# Questions at a Helical Surface: A Nanobody Meets a DUF1801 Domain

The surface that this nanobody covers is mostly helical, edged by short loops. It offers greasy side chains, several positive charges and a number of polar groups. It belongs to the target, a DUF1801 domain-containing protein from Mucilaginibacter. All structures and binding effects described here are computed predictions, not experimental findings.

Target sequence: LSKPEPYQSCLLALRDIILRANPDICHVRKYQVPFFTYKDKKLGYLWLNGKKLMLGFCVDKKLQMEINPDVKPKDKYESIQIDPNADLPVEFILQKLQHYIGLIKKVQ

Starting binder: QVQLQESGGGLVQAGGSLRLSCAASGSISDNYFMTWYRQAPGKQREWVATMNSQGFPYYASSVEGRFTLSRDNAKNTVYLQMNSLKPEDTAVYYCNLYQDGESYWGQGTQVTVSS

The predicted pose of the binder on its target:
Amino acid sequence: LSKPEPYQSCLLALRDIILRANPDICHVRKYQVPFFTYKDKKLGYLWLNGKKLMLGFCVDKKLQMEINPDVKPKDKYESIQIDPNADLPVEFILQKLQHYIGLIKKVQ
Amino acid sequence: QVQLQESGGGLVQAGGSLRLSCAASGSISDNYFMTWYRQAPGKQREWVATMNSQGFPYYASSVEGRFTLSRDNAKNTVYLQMNSLKPEDTAVYYCNLYQDGESYWGQGTQVTVSS
């Protein structure tokens, strides 16, 4: 990480929270955007957009179509801005990780 | 279905300790979070600590260093060891299991810390 403080420490802490939540979560860099996968499926992303430190979650609609073609697929995205000077929203992050992992598991 | 039972609450002097237990029964997945929340009268429910299925603990900043999560896998039980208790820790403590997009809640156990 090459970002200035407090962003560097915050990014490392967030990365650690996310990677420790499940052993099948991996951190990858693709298309200049670092993101996290669960069993090779897109799970979320973490980036600094100007002054905004962003944590986002998603599920890939193509995978949903493969496993359950009777459900109209749509991308599910959500993101929050992280204040690097405040307590990290650990509970929220863990709940979202569990939720989105659950969606990926249903599609598989 | 999952059922949760909390126990171990009580009255304790400030500076004292209590250990809460959350016993789980039923169909538990290989990917879950078991979480302690607390709620004081007239306040919103507050996150305290979470343990994942691999045994890794996470703590709210207000309790880190004083509270410790542990687990007995043979009994499907998570424990919350609460040390250096303060009057502001007074609340009903709830155990929650979150798996596959669903929450399961216990009925709560009262912790009262007198000054």

Numbering runs sequentially along each chain, so binder positions may differ from standard antibody schemes.

On the target, the covered helical residues run from D16 to A21, from V90 to H99 and from G102 to K106, while N22, P23 and D87 lie in loops. In the starting model, the binder's F33 rests against the target's A21, L94 and Q98. The binder's Y37 and W47, both framework residues, reach the target's E91. Its CDR2 lies along the target's first helix and L94, and its D30 forms a salt bridge with the target's K105. Each step below changes one binder residue in the running best.

## 1. Y58P

Q: Y58 sits in CDR2. What does the substitution Y58P do?

A: It is predicted to be severely damaging, so the starting design remains the running best. Y58 hydrogen-bonds to the backbone of the target's I17 and A21 and lies against I17, V90 and L94. With P58, the model no longer settles on a reliable placement. A likely reason is that proline has neither the aromatic ring nor the hydroxyl of tyrosine.

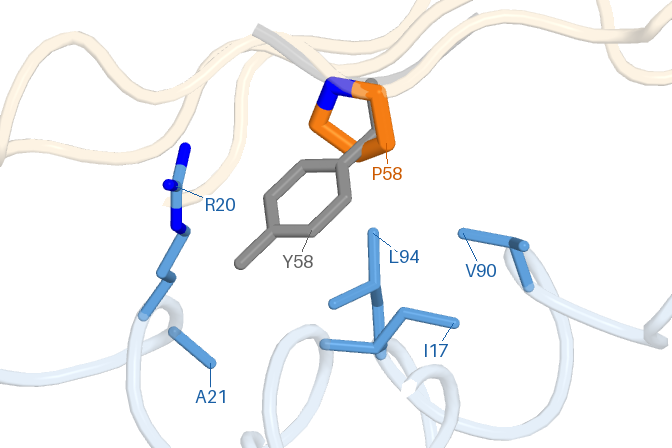
Y58P laid onto the earlier design's pose, with the old side chain gray, the new one orange and the target's I17, R20, A21, V90 and L94 blue. Each close-up shows one of several predicted models, with close polar atoms joined by dashes; the text goes by what most predictions agree on, which may be fewer bonds.

## 2. N52L

Q: Also in CDR2, N52 is polar. What follows from the substitution N52L?

A: The new design is expected to be a stronger binder, and it becomes the running best. N52 hydrogen-bonds to the backbone of the target's R20 and A21; L52 instead makes contact with the side chains of R20 and L94. Elsewhere the model loses the D30 salt bridge to K105, the Q54 contact with P23 and one Y58 hydrogen bond, to the backbone of I17. The gain perhaps reflects leucine's nonpolar side chain meeting the equally nonpolar L94.

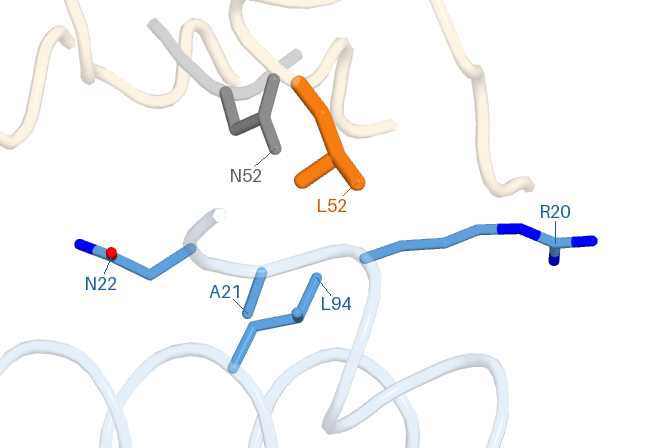
Close-up of N52L with the target's R20, A21, N22 and L94.

## 3. N31D

Q: N31 lies in CDR1. How does the running best respond to the substitution N31D?

A: Affinity is expected to be strongly reduced, and the running best stays as it is. N31 touches the target's N22. D31 gives that up for a salt bridge with K105 and a backbone hydrogen bond to Q98. Binder residue Q54 regains P23, but Y58 loses L94. Opposite charges should attract, so the local contacts do not explain so large a fall.

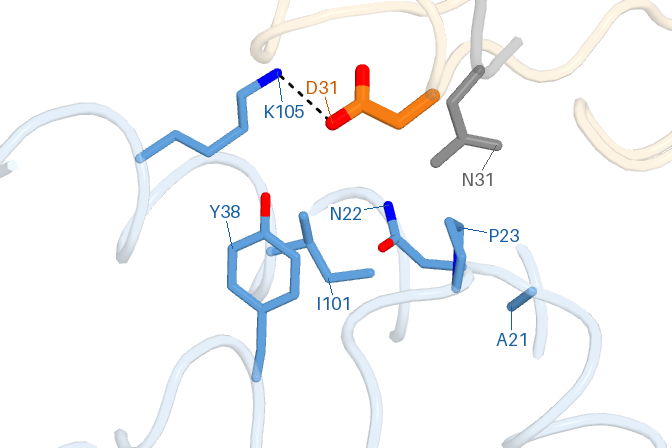
Close-up of N31D with the target's A21, N22, P23, Y38, I101 and K105.

## 4. S103K

Q: S103 is a small residue in CDR3. What does the substitution S103K bring?

A: It is predicted to improve binding, and the running best now carries both N52L and S103K. S103 has no lasting contact with the target, whereas K103 hydrogen-bonds to the target's Q95. The binder's Y98 also gains a hydrogen bond to the backbone of H99. A plausible reading is that a longer polar side chain can reach a partner that serine cannot.

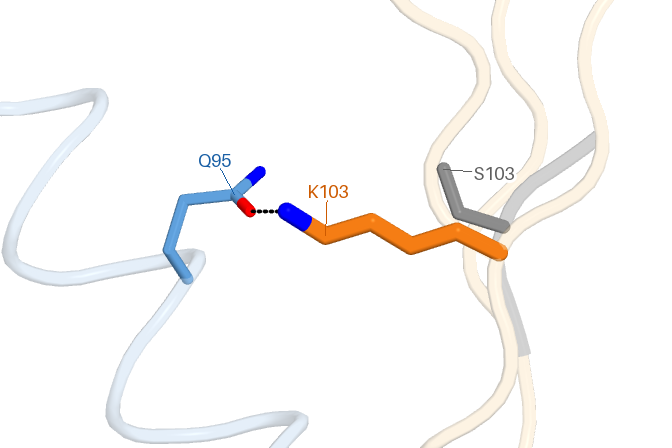
Close-up of S103K with the target's Q95.

## 5. T50V

Q: T50 is a CDR2 residue close in size to valine. What does the substitution T50V change?

A: The modelled interaction gets weaker, and the running best is kept. Both T50 and V50 touch the target's L94, so the difference shows up around them. Q54 gains P23, but N31 loses P23, Y58 loses L94, and Y98 loses its hydrogen bond to the backbone of H99. Valine lacks threonine's hydroxyl, which may matter here, though the direct contact does not show how.

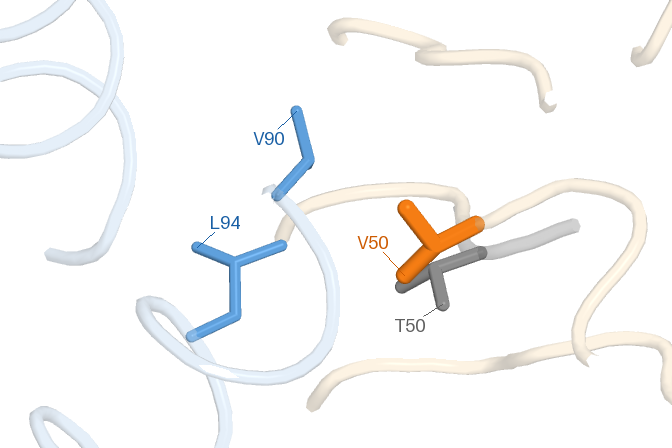
Close-up of T50V with the target's V90 and L94.

## 6. F56Y

Q: F56 is an aromatic residue in CDR2. What if the substitution F56Y adds a hydroxyl to its ring?

A: The change is predicted to be tolerated, with affinity about the same, so the running best does not change. F56 lies against the target's R20, and Y56 does too. The likely explanation is simple: the aromatic ring is still there.

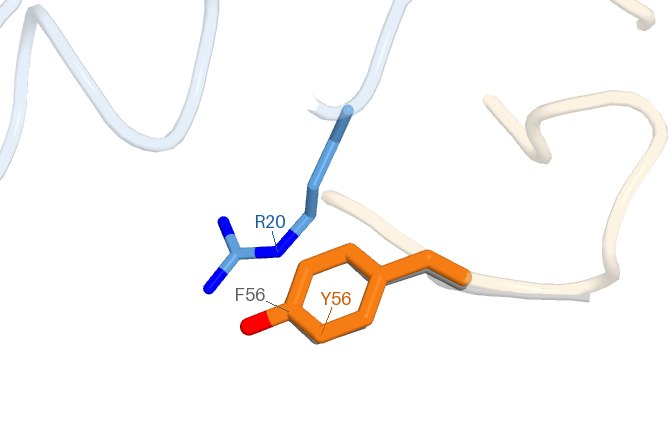
Close-up of F56Y with the target's R20.

## 7. F33E

Q: F33 belongs to CDR1. What does the substitution F33E, from aromatic to acidic, do?

A: Binding is predicted to be badly impaired, and the running best stands. F33 nestles against the target's A21, L94 and Q98, but the model finds no dependable arrangement with E33. Glutamate probably fails because its negative charge is poorly suited to the nonpolar A21 and L94.

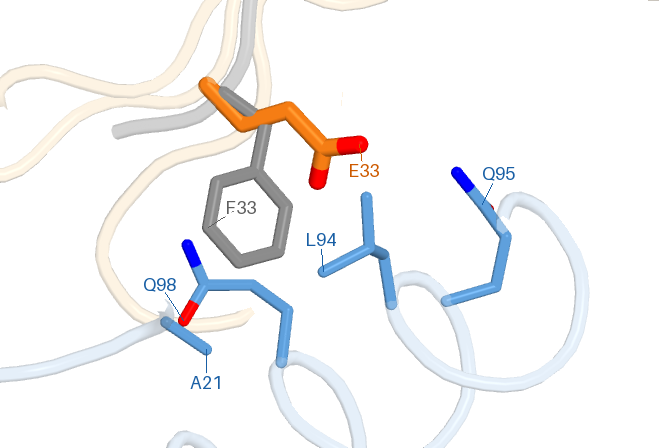
F33E laid onto the earlier design's pose, with the target's A21, L94, Q95 and Q98.

## 8. N31D

Q: The substitution N31D returns, this time with K103 already in the binder. Does the new background matter?

A: This time N31D is predicted to be roughly neutral, and the running best remains in place. N31 now touches the target's N22 and P23. D31 hydrogen-bonds to N22, makes a backbone hydrogen bond to Q98 and forms a salt bridge with K105, while the binder's D100 loses its contact with K105. One acidic residue may simply be taking over from another at that lysine. Why the same substitution fares so differently in the earlier background is not clear from the contacts.

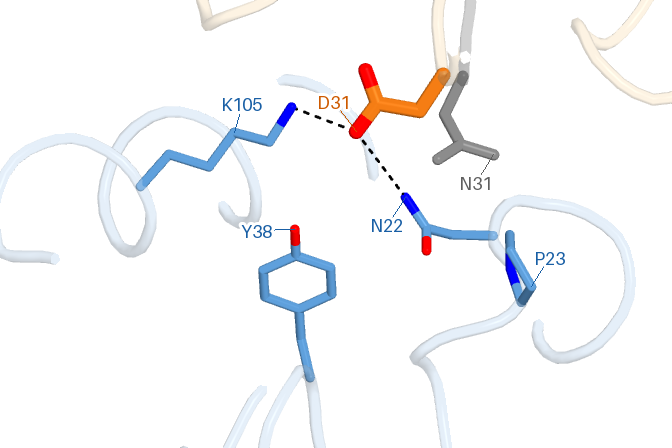
Close-up of N31D in the later background, with the target's N22, P23, Y38 and K105.

## 9. K103Y

Q: CDR3 position 103 now holds lysine. What does the substitution K103Y do?

A: The variant is expected to be a far weaker binder, and K103 stays in the running best. The hydrogen bond from K103 to the target's Q95 gives way to a faint touch from Y103. Nearby, the binder's Y98 loses its contact with Q95, its backbone hydrogen bond to Q98 and its hydrogen bond to the backbone of H99. Tyrosine's bulky, rigid ring may be disturbing this stretch of CDR3.

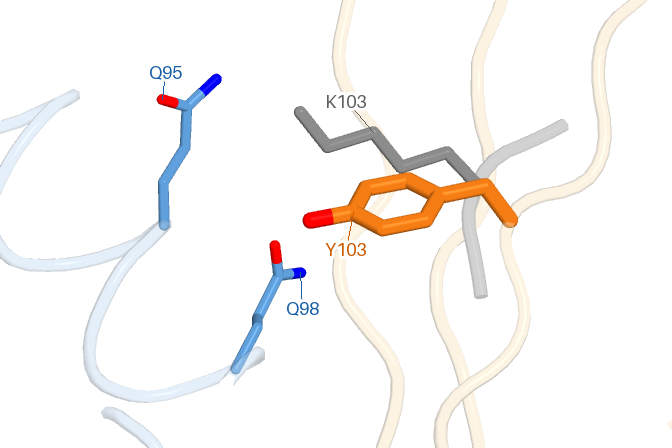
Close-up of K103Y with the target's Q95 and Q98.

## 10. F56R

Q: Back at position 56 in CDR2, what does the substitution F56R do?

A: It is predicted to be highly damaging, and the running best keeps F56. The contact between F56 and the target's R20 has no trustworthy counterpart in the R56 model. The inference is that placing one positive charge near another is unfavorable, on top of losing the ring.

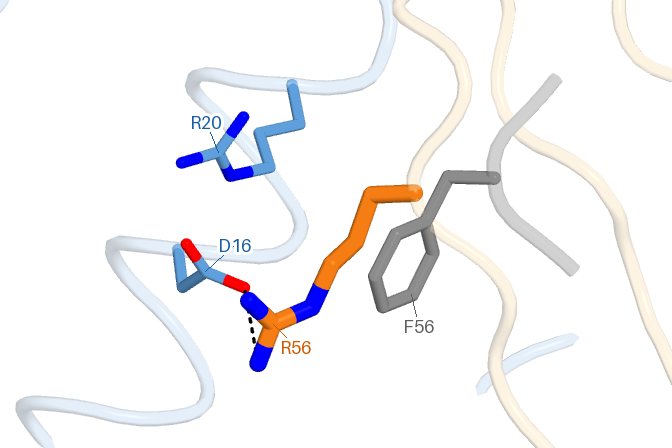
Close-up of F56R with the target's D16 and R20.

## 11. Y58D

Q: What does the substitution Y58D, another change at this CDR2 tyrosine, do?

A: Affinity is expected to drop sharply, so Y58 remains in the running best. There it lies against the target's I17, V90 and L94 and hydrogen-bonds to R20. The model with D58 yields no pose worth relying on. Aspartate is small and charged, and so probably a poor substitute for an aromatic residue among nonpolar neighbors.

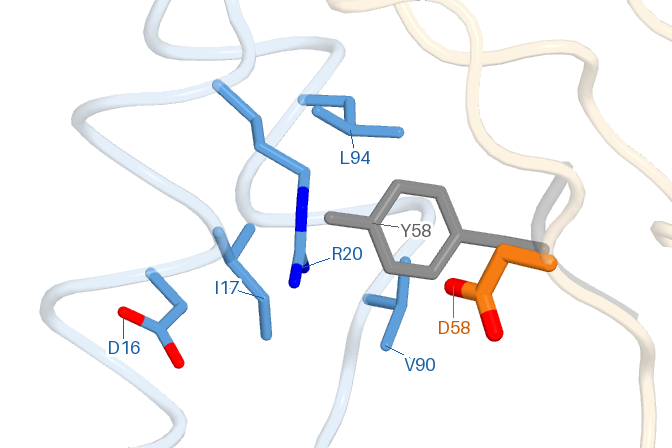
Y58D laid onto the earlier design's pose, with the target's D16, I17, R20, V90 and L94.

## 12. E102D

Q: E102 is an acidic CDR3 residue. What happens when the substitution E102D shortens it?

A: Little change is predicted, and the running best stays the same. E102 only grazes the target's K106, and D102 has no lasting contact at all. With so little interaction to begin with, there is probably little to lose.

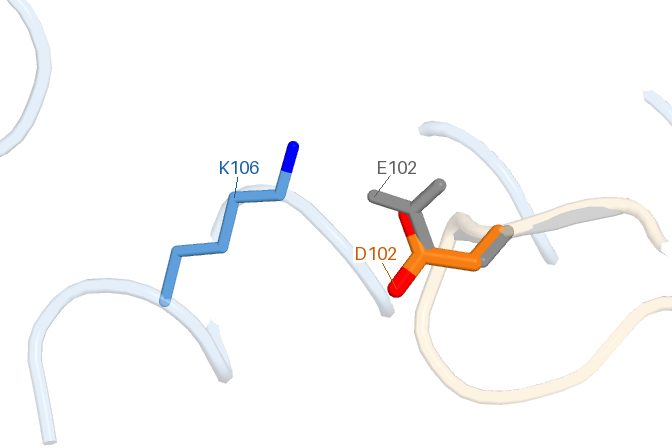
Close-up of E102D with the target's K106.

## 13. K103Q

Q: What if the substitution K103Q keeps position 103 polar but removes its charge?

A: The variant is predicted to bind about as well, and K103 is retained in the running best. Q103 has only a slight contact with the target's Q95 where K103 has a hydrogen bond, and Y98 loses its hydrogen bond to the backbone of H99. Evidently neither bond is decisive in the prediction. A flexible polar side chain may be enough here.

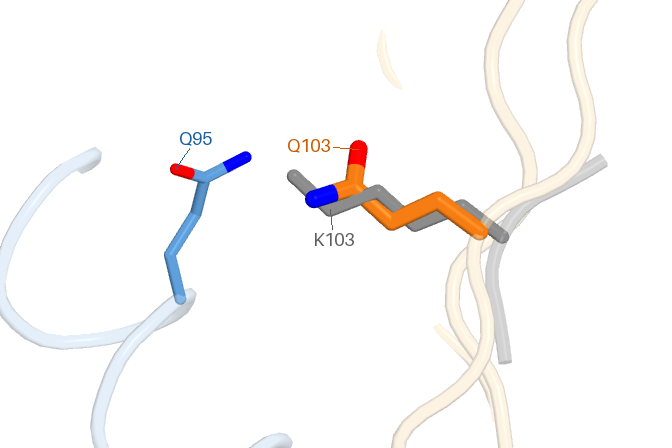
Close-up of K103Q with the target's Q95.

## 14. N31F

Q: The substitution N31F puts an aromatic residue in CDR1. How does it fare?

A: Predicted affinity is essentially unchanged, and the running best is not replaced. N31 and F31 both rest against the target's N22 and P23. Since the same neighbors are served, this spot seems able to accept either a polar or an aromatic side chain.

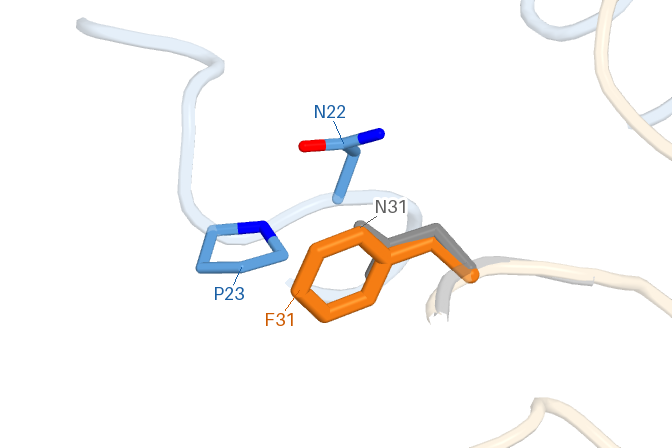
Close-up of N31F with the target's N22 and P23.

## 15. F33W

Q: In CDR1, what does the substitution F33W, one aromatic residue for a larger one, do?

A: It is predicted to impair binding severely, and F33 stays in the running best. W33 still meets the target's L94 and Q98 but loses A21, and the whole pose shifts. Y37 loses its hydrogen bond to Q95, Y58 its contact with L94, and Y98 its contact with Q95. Tryptophan is probably too large for this site.

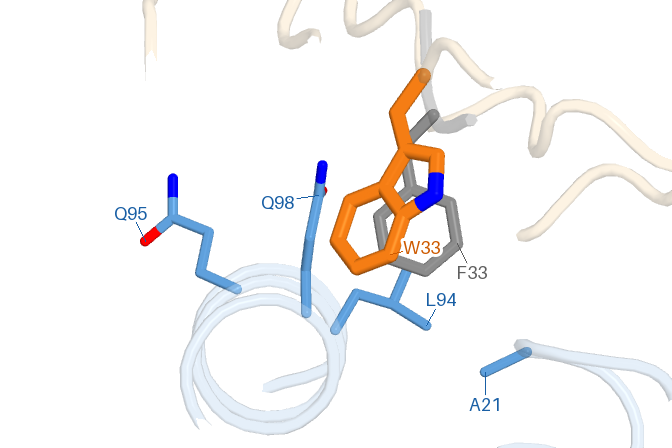
Close-up of F33W with the target's A21, L94, Q95 and Q98.

## 16. F56L

Q: The substitution F56L keeps CDR2 position 56 nonpolar but removes its ring. Is that enough?

A: No: the variant is expected to be a much weaker binder, and the running best still has F56. The F56 contact with the target's R20 is not replaced by any reliable pose with L56. Being nonpolar is apparently not sufficient; an aromatic ring seems to be what suits R20.

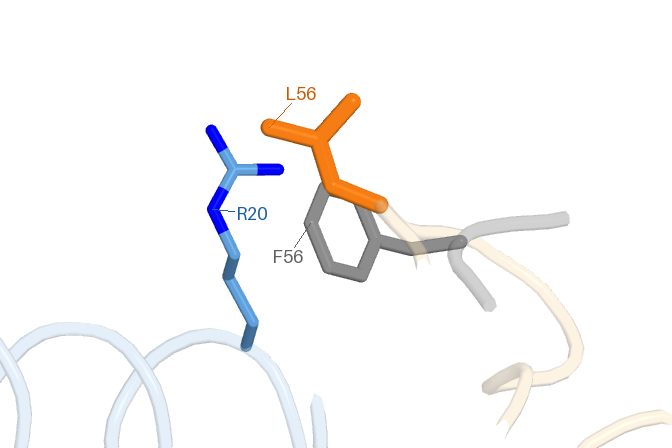
Close-up of F56L with the target's R20.

## 17. Q54N

Q: Q54 is a polar CDR2 residue. What does the substitution Q54N, one carbon shorter, do?

A: It is predicted to be close to neutral, and the running best is unchanged. Q54 hydrogen-bonds to the backbone of the target's R20, while the shorter N54 has only a marginal contact there. That hydrogen bond therefore seems to contribute little to the prediction.

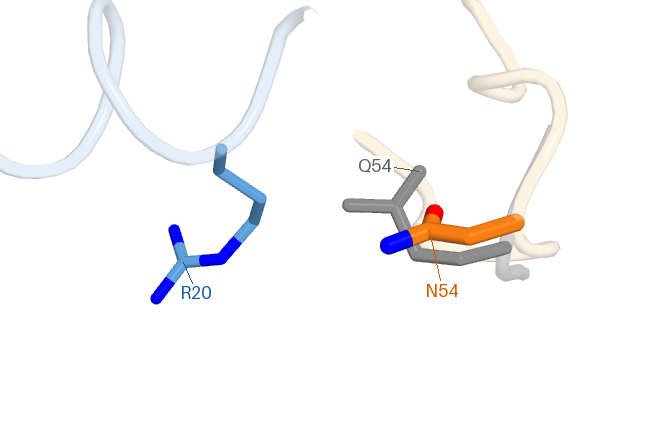
Close-up of Q54N with the target's R20.

## The final design

The overall best is the starting nanobody with N52L and S103K. It is predicted to be a much stronger binder than the start, with a confidently modelled interface.

Final binder: QVQLQESGGGLVQAGGSLRLSCAASGSISDNYFMTWYRQAPGKQREWVATMLSQGFPYYASSVEGRFTLSRDNAKNTVYLQMNSLKPEDTAVYYCNLYQDGEKYWGQGTQVTVSS

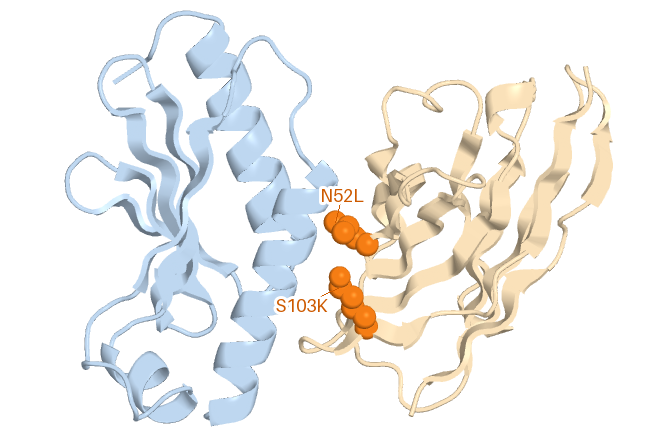
The whole final complex, with the target pale blue, the binder pale orange and the side chains that differ from the start shown as orange spheres.

## What this target wants from a binder

The predictions favor an aromatic core. Position 33 calls for phenylalanine beside the target's A21, L94 and Q98: glutamate and the larger tryptophan both fare badly. Position 58 favors tyrosine near I17, R20, V90 and L94, and neither proline nor aspartate replaces it. Position 56 needs an aromatic ring against R20; phenylalanine and tyrosine serve equally, while arginine and leucine do not.

Around that core, leucine at 52 is favored over asparagine, and threonine at 50 over valine, though the contacts explain the latter poorly. At 103, lysine improves on serine and glutamine does about as well as lysine, but tyrosine is best avoided.

Other positions are more forgiving. Position 31 accepts phenylalanine, but its response to aspartate depends on the background. Shortening the side chain at 54 or 102 makes little predicted difference. The broad advice is to protect the aromatic contacts first, avoid charge or excess bulk at position 33, and not to assume that every added hydrogen bond or salt bridge will raise predicted affinity.